Engineer: The binder covers a patch of the target where two strands lie beside helices and loops, with exposed hydrophobic side chains and a few charges. The target is a DUF3293 domain-containing protein from Betaproteobacteria, possibly just one domain of it.

Target sequence: MLYCRFILNWVDAHANLPAPARWIAKADVAQQSNQRVTRRPSPQLEGFLFSESQIPRATIQAYLETHYQVHGSTPVLLKIGEGNATLAAIHRLNGVESSAFVTACNPFSEPLDDAANADRQKALALELMQRGLTFIEGVGQHPSNDWTGEASFLVLGVSVEEAKELGERFGQNAIVWAGSDAVPQLMLLR

Starting minibinder: MTIEEKLAELLSFAKSGEDEKMTEAVKKLTNEEIEAVKKELLKDEDPDAVIALYKVLSQVKFDRPQ

Predicted starting complex, target first:
Amino acid sequence: MLYCRFILNWVDAHANLPAPARWIAKADVAQQSNQRVTRRPSPQLEGFLFSESQIPRATIQAYLETHYQVHGSTPVLLKIGEGNATLAAIHRLNGVESSAFVTACNPFSEPLDDAANADRQKALALELMQRGLTFIEGVGQHPSNDWTGEASFLVLGVSVEEAKELGERFGQNAIVWAGSDAVPQLMLLR
Amino acid sequence: MTIEEKLAELLSFAKSGEDEKMTEAVKKLTNEEIEAVKKELLKDEDPDAVIALYKVLSQVKFDRPQ
Repeated sequence: MLYCRFILNWVDAHANLPAPARWIAKADVAQQSNQRVTRRPSPQLEGFLFSESQIPRATIQAYLETHYQVHGSTPVLLKIGEGNATLAAIHRLNGVESSAFVTACNPFSEPLDDAANADRQKALALELMQRGLTFIEGVGQHPSNDWTGEASFLVLGVSVEEAKELGERFGQNAIVWAGSDAVPQLMLLR
Repeated sequence: MTIEEKLAELLSFAKSGEDEKMTEAVKKLTNEEIEAVKKELLKDEDPDAVIALYKVLSQVKFDRPQ
């Protein structure tokens, strides 16, 4: 589980948080008013995909609120749906057009202990190395608590299809991917 | 030193846990040498040392002024 201890505490503290599925349902009602040409879902949400997801709504909401941090001398903070000029510069300077923020920790949002998650991150690192992909250490951390967050990697130059396959291989509910516009997007794999 | 000789030295630091020496040695490499060492590193079978060195090679290149 991305942020397993964090998600559990966050859900307890925020039991009444609005669910993205209710937002999608409201968009469907608005379509009944003859506004069928365009629905304007949030760029961070693919509204119809959320209504089809097996992932708990509170978990999706926590993913949307998470700070995806890349370690380095100039730390990078990625947020879903917010264009990031530093990420755009990283893409350009590394000769790539895309990147993904990926973890192997806590598959299917099932909490594992730190040793098991470290072994899973090792397996992901080896897979990335075998593919010749550059990856930089990072952490996903929800802003509402002081826990250490979940170890992750920024993977440079990965297509959306390869990023989804990596997330599926390591049993993840979701990955974060940014294309040429450097706008991080939450991609639900279930 | 050849790329293979540089790799052997860096792996020795990684295997002995001499992380500061490994990092300082990696900082002396050009970006081209970093990528060459990464390619040769994939031939080693010690996964802990290989991962540790790969992370430092990538981080040092990533942190360089642009």

Analyst: All structures and binding outcomes here are computed predictions, with no experimental measurement behind them. The binder's fourth helix makes most of the contacts, running from the target's Lys122 and Met129, across the strand carrying Phe135, to the loop around His71.

Engineer: Claim: the F13Y+F62I variant is a better binder than the starting design. Agree or disagree?

Analyst: Disagree; it is predicted to bind far worse. The binder's Phe13, in the first helix, has no stable contact with the target, while its Phe62, in the fourth, rests against the target's Val70, Ile90 and Ile136. The variant has no reliable placement, and this pair alone cannot tell us which mutation is responsible.

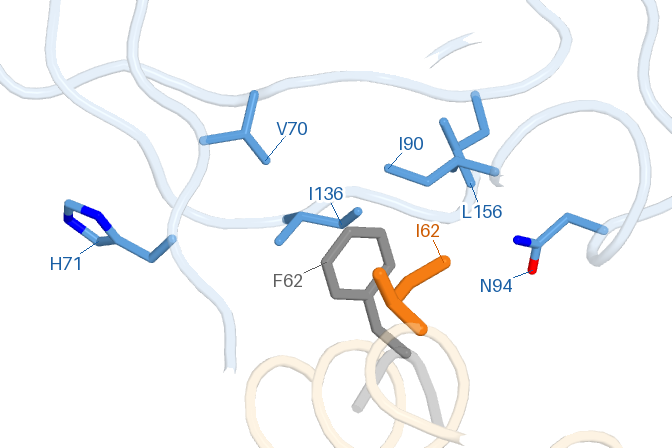
F62I near the target's Val70, Ile90 and Ile136, with the old side chain gray, the new one orange and target residues blue. In every panel, a dashed line is a polar contact in that particular model; the text goes by what most predictions agree on, which may be fewer bonds.

Engineer: Is it correct to say that F62I by itself outperforms the starting design?

Analyst: Incorrect; it underperforms by a wide predicted margin, again with no dependable pose. So this mutation is enough to cause the loss. Isoleucine is hydrophobic too, but it is shorter and branches near the backbone, and probably cannot fill the site as the flat ring does.

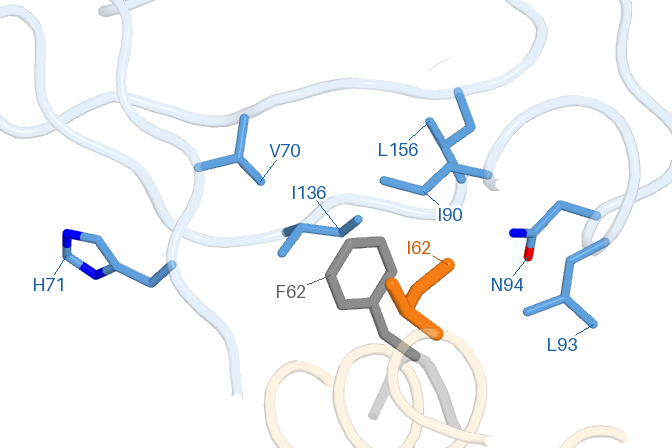
F62I with the target's Val70, Ile90, Leu93 and Ile136.

Engineer: L41W+Q66L: keep or toss, binding-wise?

Analyst: Toss; predicted binding worsens sharply. The binder's Leu41, in the third helix, only grazes the target's Met129, and its terminal Gln66 lies against the target's Leu93. The variant's position is too uncertain to read new contacts from. Tryptophan may crowd the binder's own helices, but neither mutation is isolated.

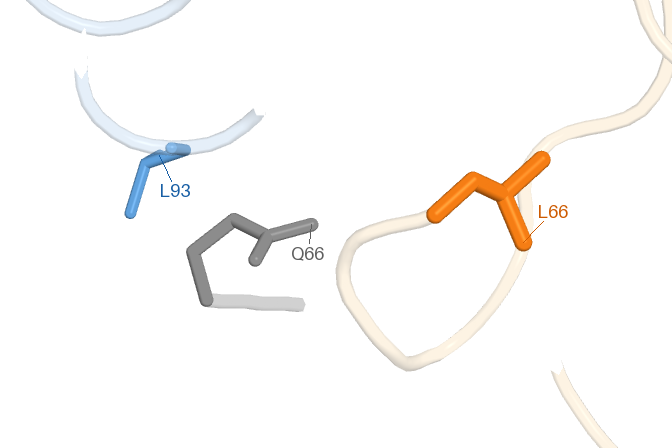
Q66L beside the target's Leu93, with the variant laid onto the earlier pose.

Engineer: Should L42W+F62W go into the affinity-maturation round?

Analyst: No; it seems to undermine modelled binding badly. In the third helix, Trp42 keeps the leucine's contact with the target's Met129 and adds Gln130. Trp62 keeps the phenylalanine's partners, reaches the target's Leu154 and hydrogen-bonds to its His71 backbone. The binder's Pro47 and Val50 also pick up the target's Trp10 and Phe6, respectively. These gains don't explain the loss, and they show that more contact need not mean a better prediction.

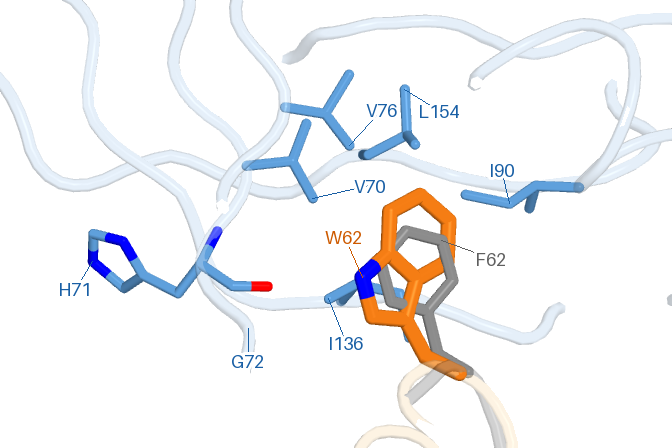
F62W among the target's Val70, His71, Ile90, Ile136 and Leu154, with the old binder laid onto the new pose.

Engineer: Would you be able to tell me whether Q59R damages the interface?

Analyst: Yes, predicted binding suffers greatly. The binder's Gln59, in the fourth helix, hydrogen-bonds to the backbone of the target's His71. Arginine lies against His71 and Gly72 but loses that bond, which suggests this spot rewards a well-placed amide more than a longer, charged side chain.

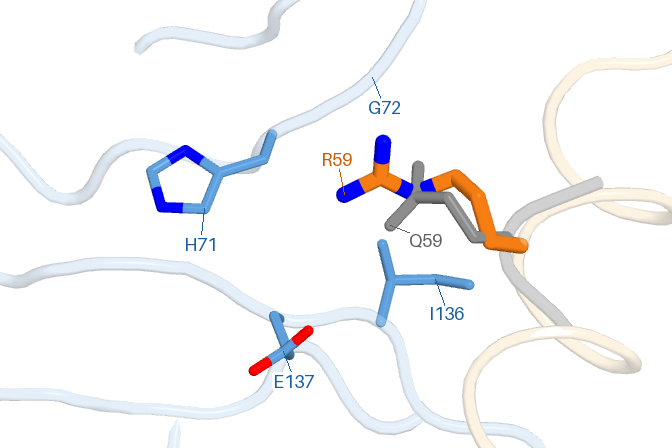
Q59R next to the target's His71 and Gly72.

Engineer: Claim: the P47Q variant is a better binder than the running best, still the starting design. Agree or disagree?

Analyst: Agree, it is predicted to bind better, and it becomes the running best. At the start of the binder's fourth helix, Pro47 hardly reaches the target's Leu126, whereas glutamine settles against it. The longer side chain plausibly covers that leucine while leaving its amide in water. The gain comes even though the binder's Ile51 loses contact with the target's Ala125.

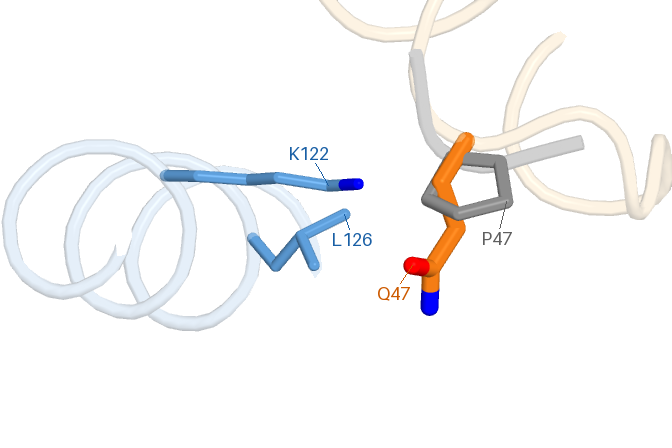
P47Q by the target's Lys122 and Leu126.

Engineer: Is it correct to say that E35M+F62Y outperforms the running best?

Analyst: Incorrect; it underperforms in the prediction. Position 35, in the binder's third helix, makes no lasting target contact as either residue. Tyr62 keeps the target's Ile90 and Ile136 but loses Val70, while the binder's Lys61 gains a hydrogen bond to the target's Asn94. The hydroxyl may sit poorly in a hydrophobic site, though Met35 could contribute too.

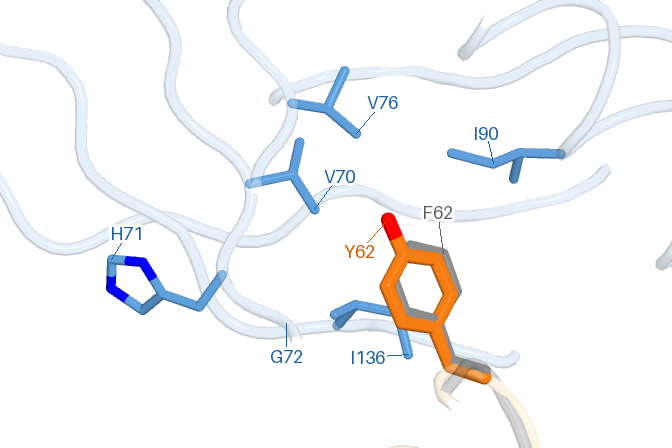
F62Y with the target's Val70, Ile90 and Ile136.

Engineer: S58N: keep or toss, binding-wise?

Analyst: Toss, on this background; predicted binding falls steeply. The binder's Ser58, midway along the fourth helix, just brushes the target's Thr134, Phe135 and Ile136. With asparagine there is no trustworthy pose, so the contacts offer no explanation.

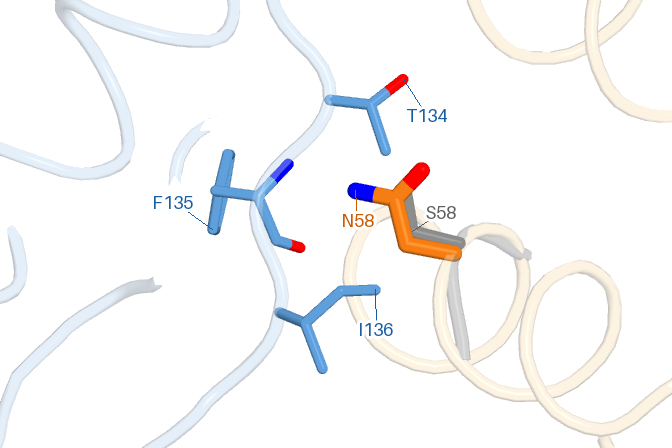
S58N facing the target's Thr134, Phe135 and Ile136, with the variant laid onto the earlier pose.

Engineer: Should Y54K+K55E go into the affinity-maturation round?

Analyst: No; it seems to undermine predicted binding severely, leaving no convincing placement. Both residues sit centrally in the binder's fourth helix. Tyr54 covers the target's Met129 and Phe135 and hydrogen-bonds to its Leu133 backbone. Lys55 lies along the target's Phe135 and Phe153 and forms a salt bridge with Glu137. The pair removes an aromatic ring and would put acid opposite acid, and either could be costly.

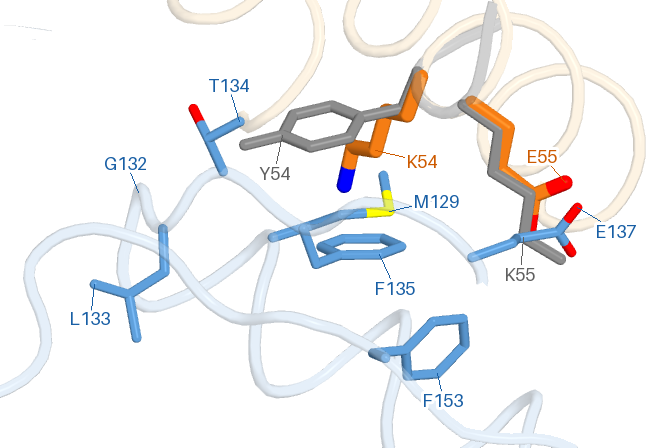
Y54K+K55E near the target's Met129, Leu133, Phe135, Glu137 and Phe153, with the variant laid onto the earlier pose.

Engineer: Would you be able to tell me whether D48A+K55R damages the interface?

Analyst: Yes, binding is expected to suffer heavily, and the pose is again unresolved. Alanine cannot make the salt bridge from the binder's Asp48, early in the fourth helix, to the target's Lys122. Arg55 stays positive, but its broader tip may fit less well by the target's Glu137 and neighbouring rings. The two effects can't be separated.

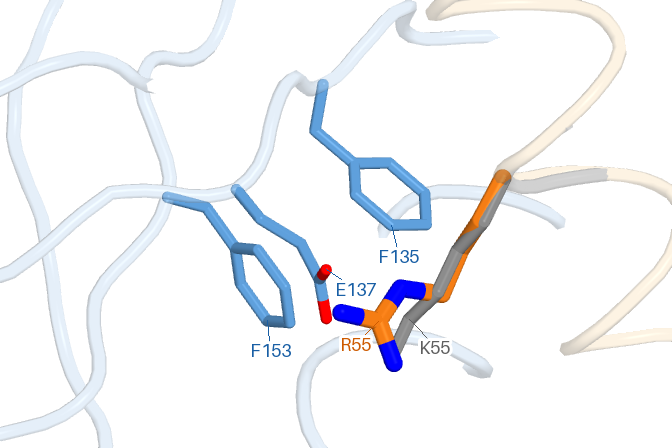
K55R near the target's Phe135, Glu137 and Phe153, with the variant laid onto the earlier pose.

Engineer: Claim: the V50Q+S58N variant is a better binder than the running best. Agree or disagree?

Analyst: Agree, the prediction improves, and both mutations join P47Q in the running best. Gln50, in the binder's fourth helix, touches the target's Met129 as valine does. Asn58 now rests on the target's Thr134 and hydrogen-bonds to the Phe135 backbone, a natural use of an amide at a strand edge. Since S58N alone fares so poorly, any benefit from it apparently depends on Gln50, for reasons the contacts don't reveal. V50Q alone is untested.

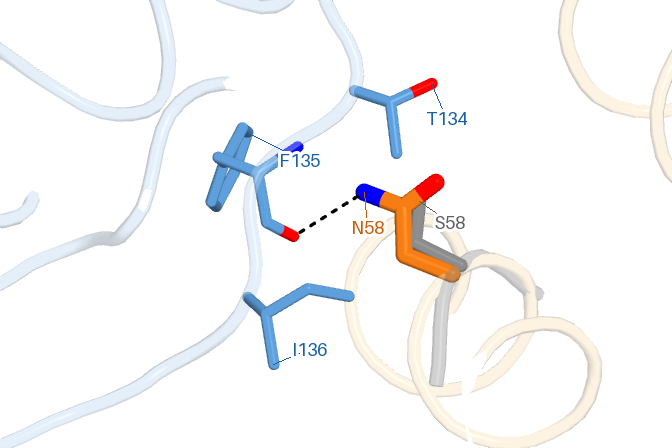
S58N against the target's Thr134, Phe135 and Ile136.

Engineer: Is it correct to say that N58H+K61R outperforms the running best?

Analyst: Incorrect; its predicted binding is far weaker. His58 retains the asparagine's contacts and adds packing on the target's Phe135. A turn along the helix, Arg61 loses the lysine's faint contact with the target's Asn94. The binder's Tyr54 also loses its hydrogen bond to the target's Leu133 backbone. The bulkier histidine may nudge the helix, but either mutation could be responsible.

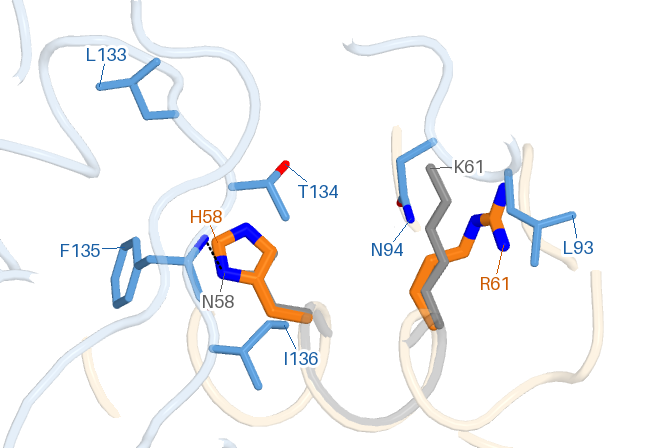
N58H+K61R with the target's Asn94, Leu133, Thr134 and Phe135.

Engineer: K38W+F62I: keep or toss, binding-wise?

Analyst: Toss; modelled binding is much worse. In the binder's third helix, Trp38 trades the lysine's hydrogen bond to the target's Thr134 for contact with Gly132. Ile62 touches the target's Thr134 and Ile136 but leaves Val70 and Ile90. The binder shifts, and its Lys55, Gln59 and Asp63 lose contacts with the target's Phe153, His71 and Gly72, respectively. This fits the earlier F62I result, leaving the effect of Trp38 unclear.

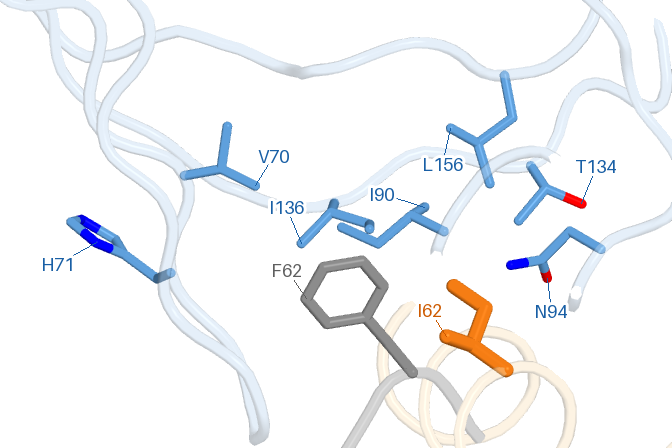
F62I near the target's Val70, Ile90, Thr134 and Ile136.

Engineer: Should D63N go into the affinity-maturation round?

Analyst: Optional; predicted binding seems about the same, so the running best keeps Asp63. At the end of the binder's fourth helix, asparagine still lies against the target's Gly72 and Ser73 and bonds to the Ser73 backbone, losing only the bond to that serine's side chain. The negative charge appears dispensable.

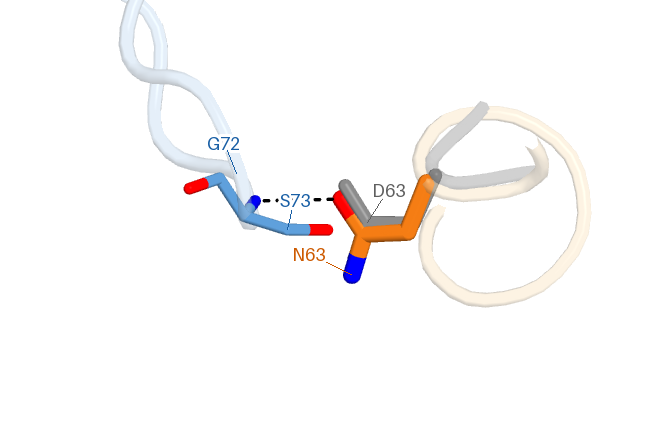
D63N beside the target's Gly72 and Ser73.

Engineer: Would you be able to tell me whether E45K damages the interface?

Analyst: No, it likely benefits binding in the prediction, and it joins the running best. Position 45 is in the loop before the binder's fourth helix, and neither residue makes a persistent target contact. Direct contacts therefore don't explain the gain. Reversing a charge in this acidic loop might ease repulsion within the binder.

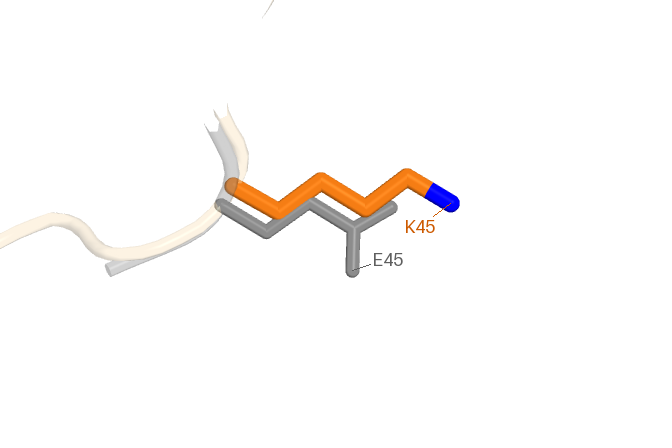
E45K, with no target residue close enough to be drawn.

Engineer: Claim: the Q50A+K61Y variant is a better binder than the running best. Agree or disagree?

Analyst: Disagree; it is predicted to bind far worse. Ala50 still touches the target's Met129, but the binder's neighbouring Ile51 no longer does. Tyr61 only skims the target's Leu93 and Asn94, adding little to the lysine's light contact. Thinner coverage of Met129 is a plausible cause, though the tyrosine may share the blame.

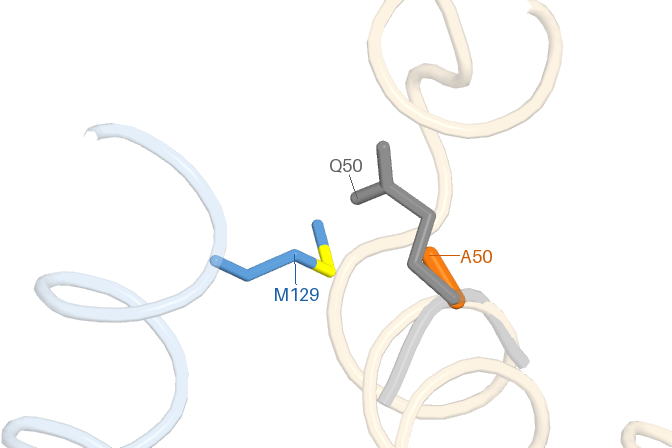
Q50A next to the target's Met129.

Engineer: Is it correct to say that F62M outperforms the running best?

Analyst: Incorrect; it falls far short in the prediction. Met62 keeps the target's Ile136 and reaches Asn94, but gives up Val70 and Ile90. The binder's Ile51 regains the target's Ala125, which evidently does not compensate. A flexible chain seems unable to span this site as phenylalanine does.

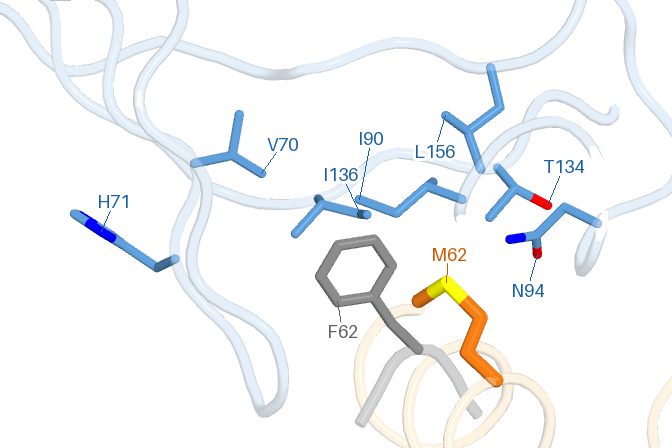
F62M among the target's Val70, Ile90, Asn94 and Ile136.

Engineer: Which design comes out best overall?

Analyst: The one carrying E45K+P47Q+V50Q+S58N. It has a confidently modelled interface and is predicted to bind far better than the start.

Final sequence: MTIEEKLAELLSFAKSGEDEKMTEAVKKLTNEEIEAVKKELLKDKDQDAQIALYKVLNQVKFDRPQ

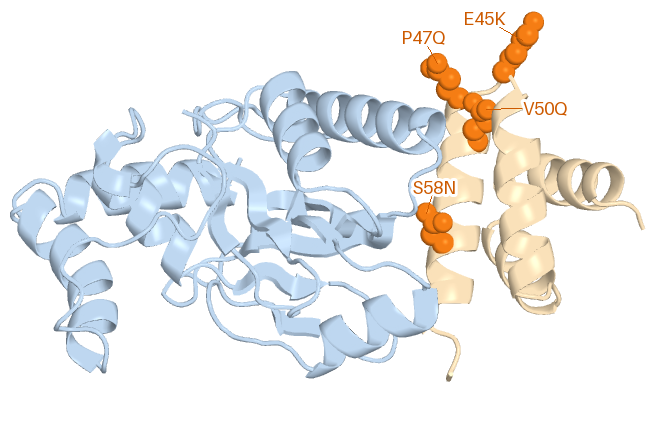
The whole final complex, with the target pale blue, the binder pale orange and the side chains that differ from the start as orange spheres.

Engineer: What does this target want from a binder?

Analyst: The predictions favor a helix with Phe62 against the target's Val70, Ile90 and Ile136, and Gln59 bonded to the target's His71 backbone. Single mutations give those positions the clearest support. They also favor keeping the binder's aromatic Tyr54 over the target's Met129 and Phe135, and the salt bridges from its Asp48 and Lys55 to the target's Lys122 and Glu137, although that evidence comes from paired mutations. The binder's Leu42 and Ile51 add hydrophobic cover around Met129, and its Lys38 bonds to the target's Thr134.

The predicted gains come from the binder's Gln47 against the target's Leu126, from Gln50 and Asn58 together, and from Lys45 outside the interface. Position 63 accepts aspartate or asparagine. The predictions argue against replacing Phe62, putting arginine at 59, introducing Asn58 with valine still at 50, or adding bulky rings merely to gain contact.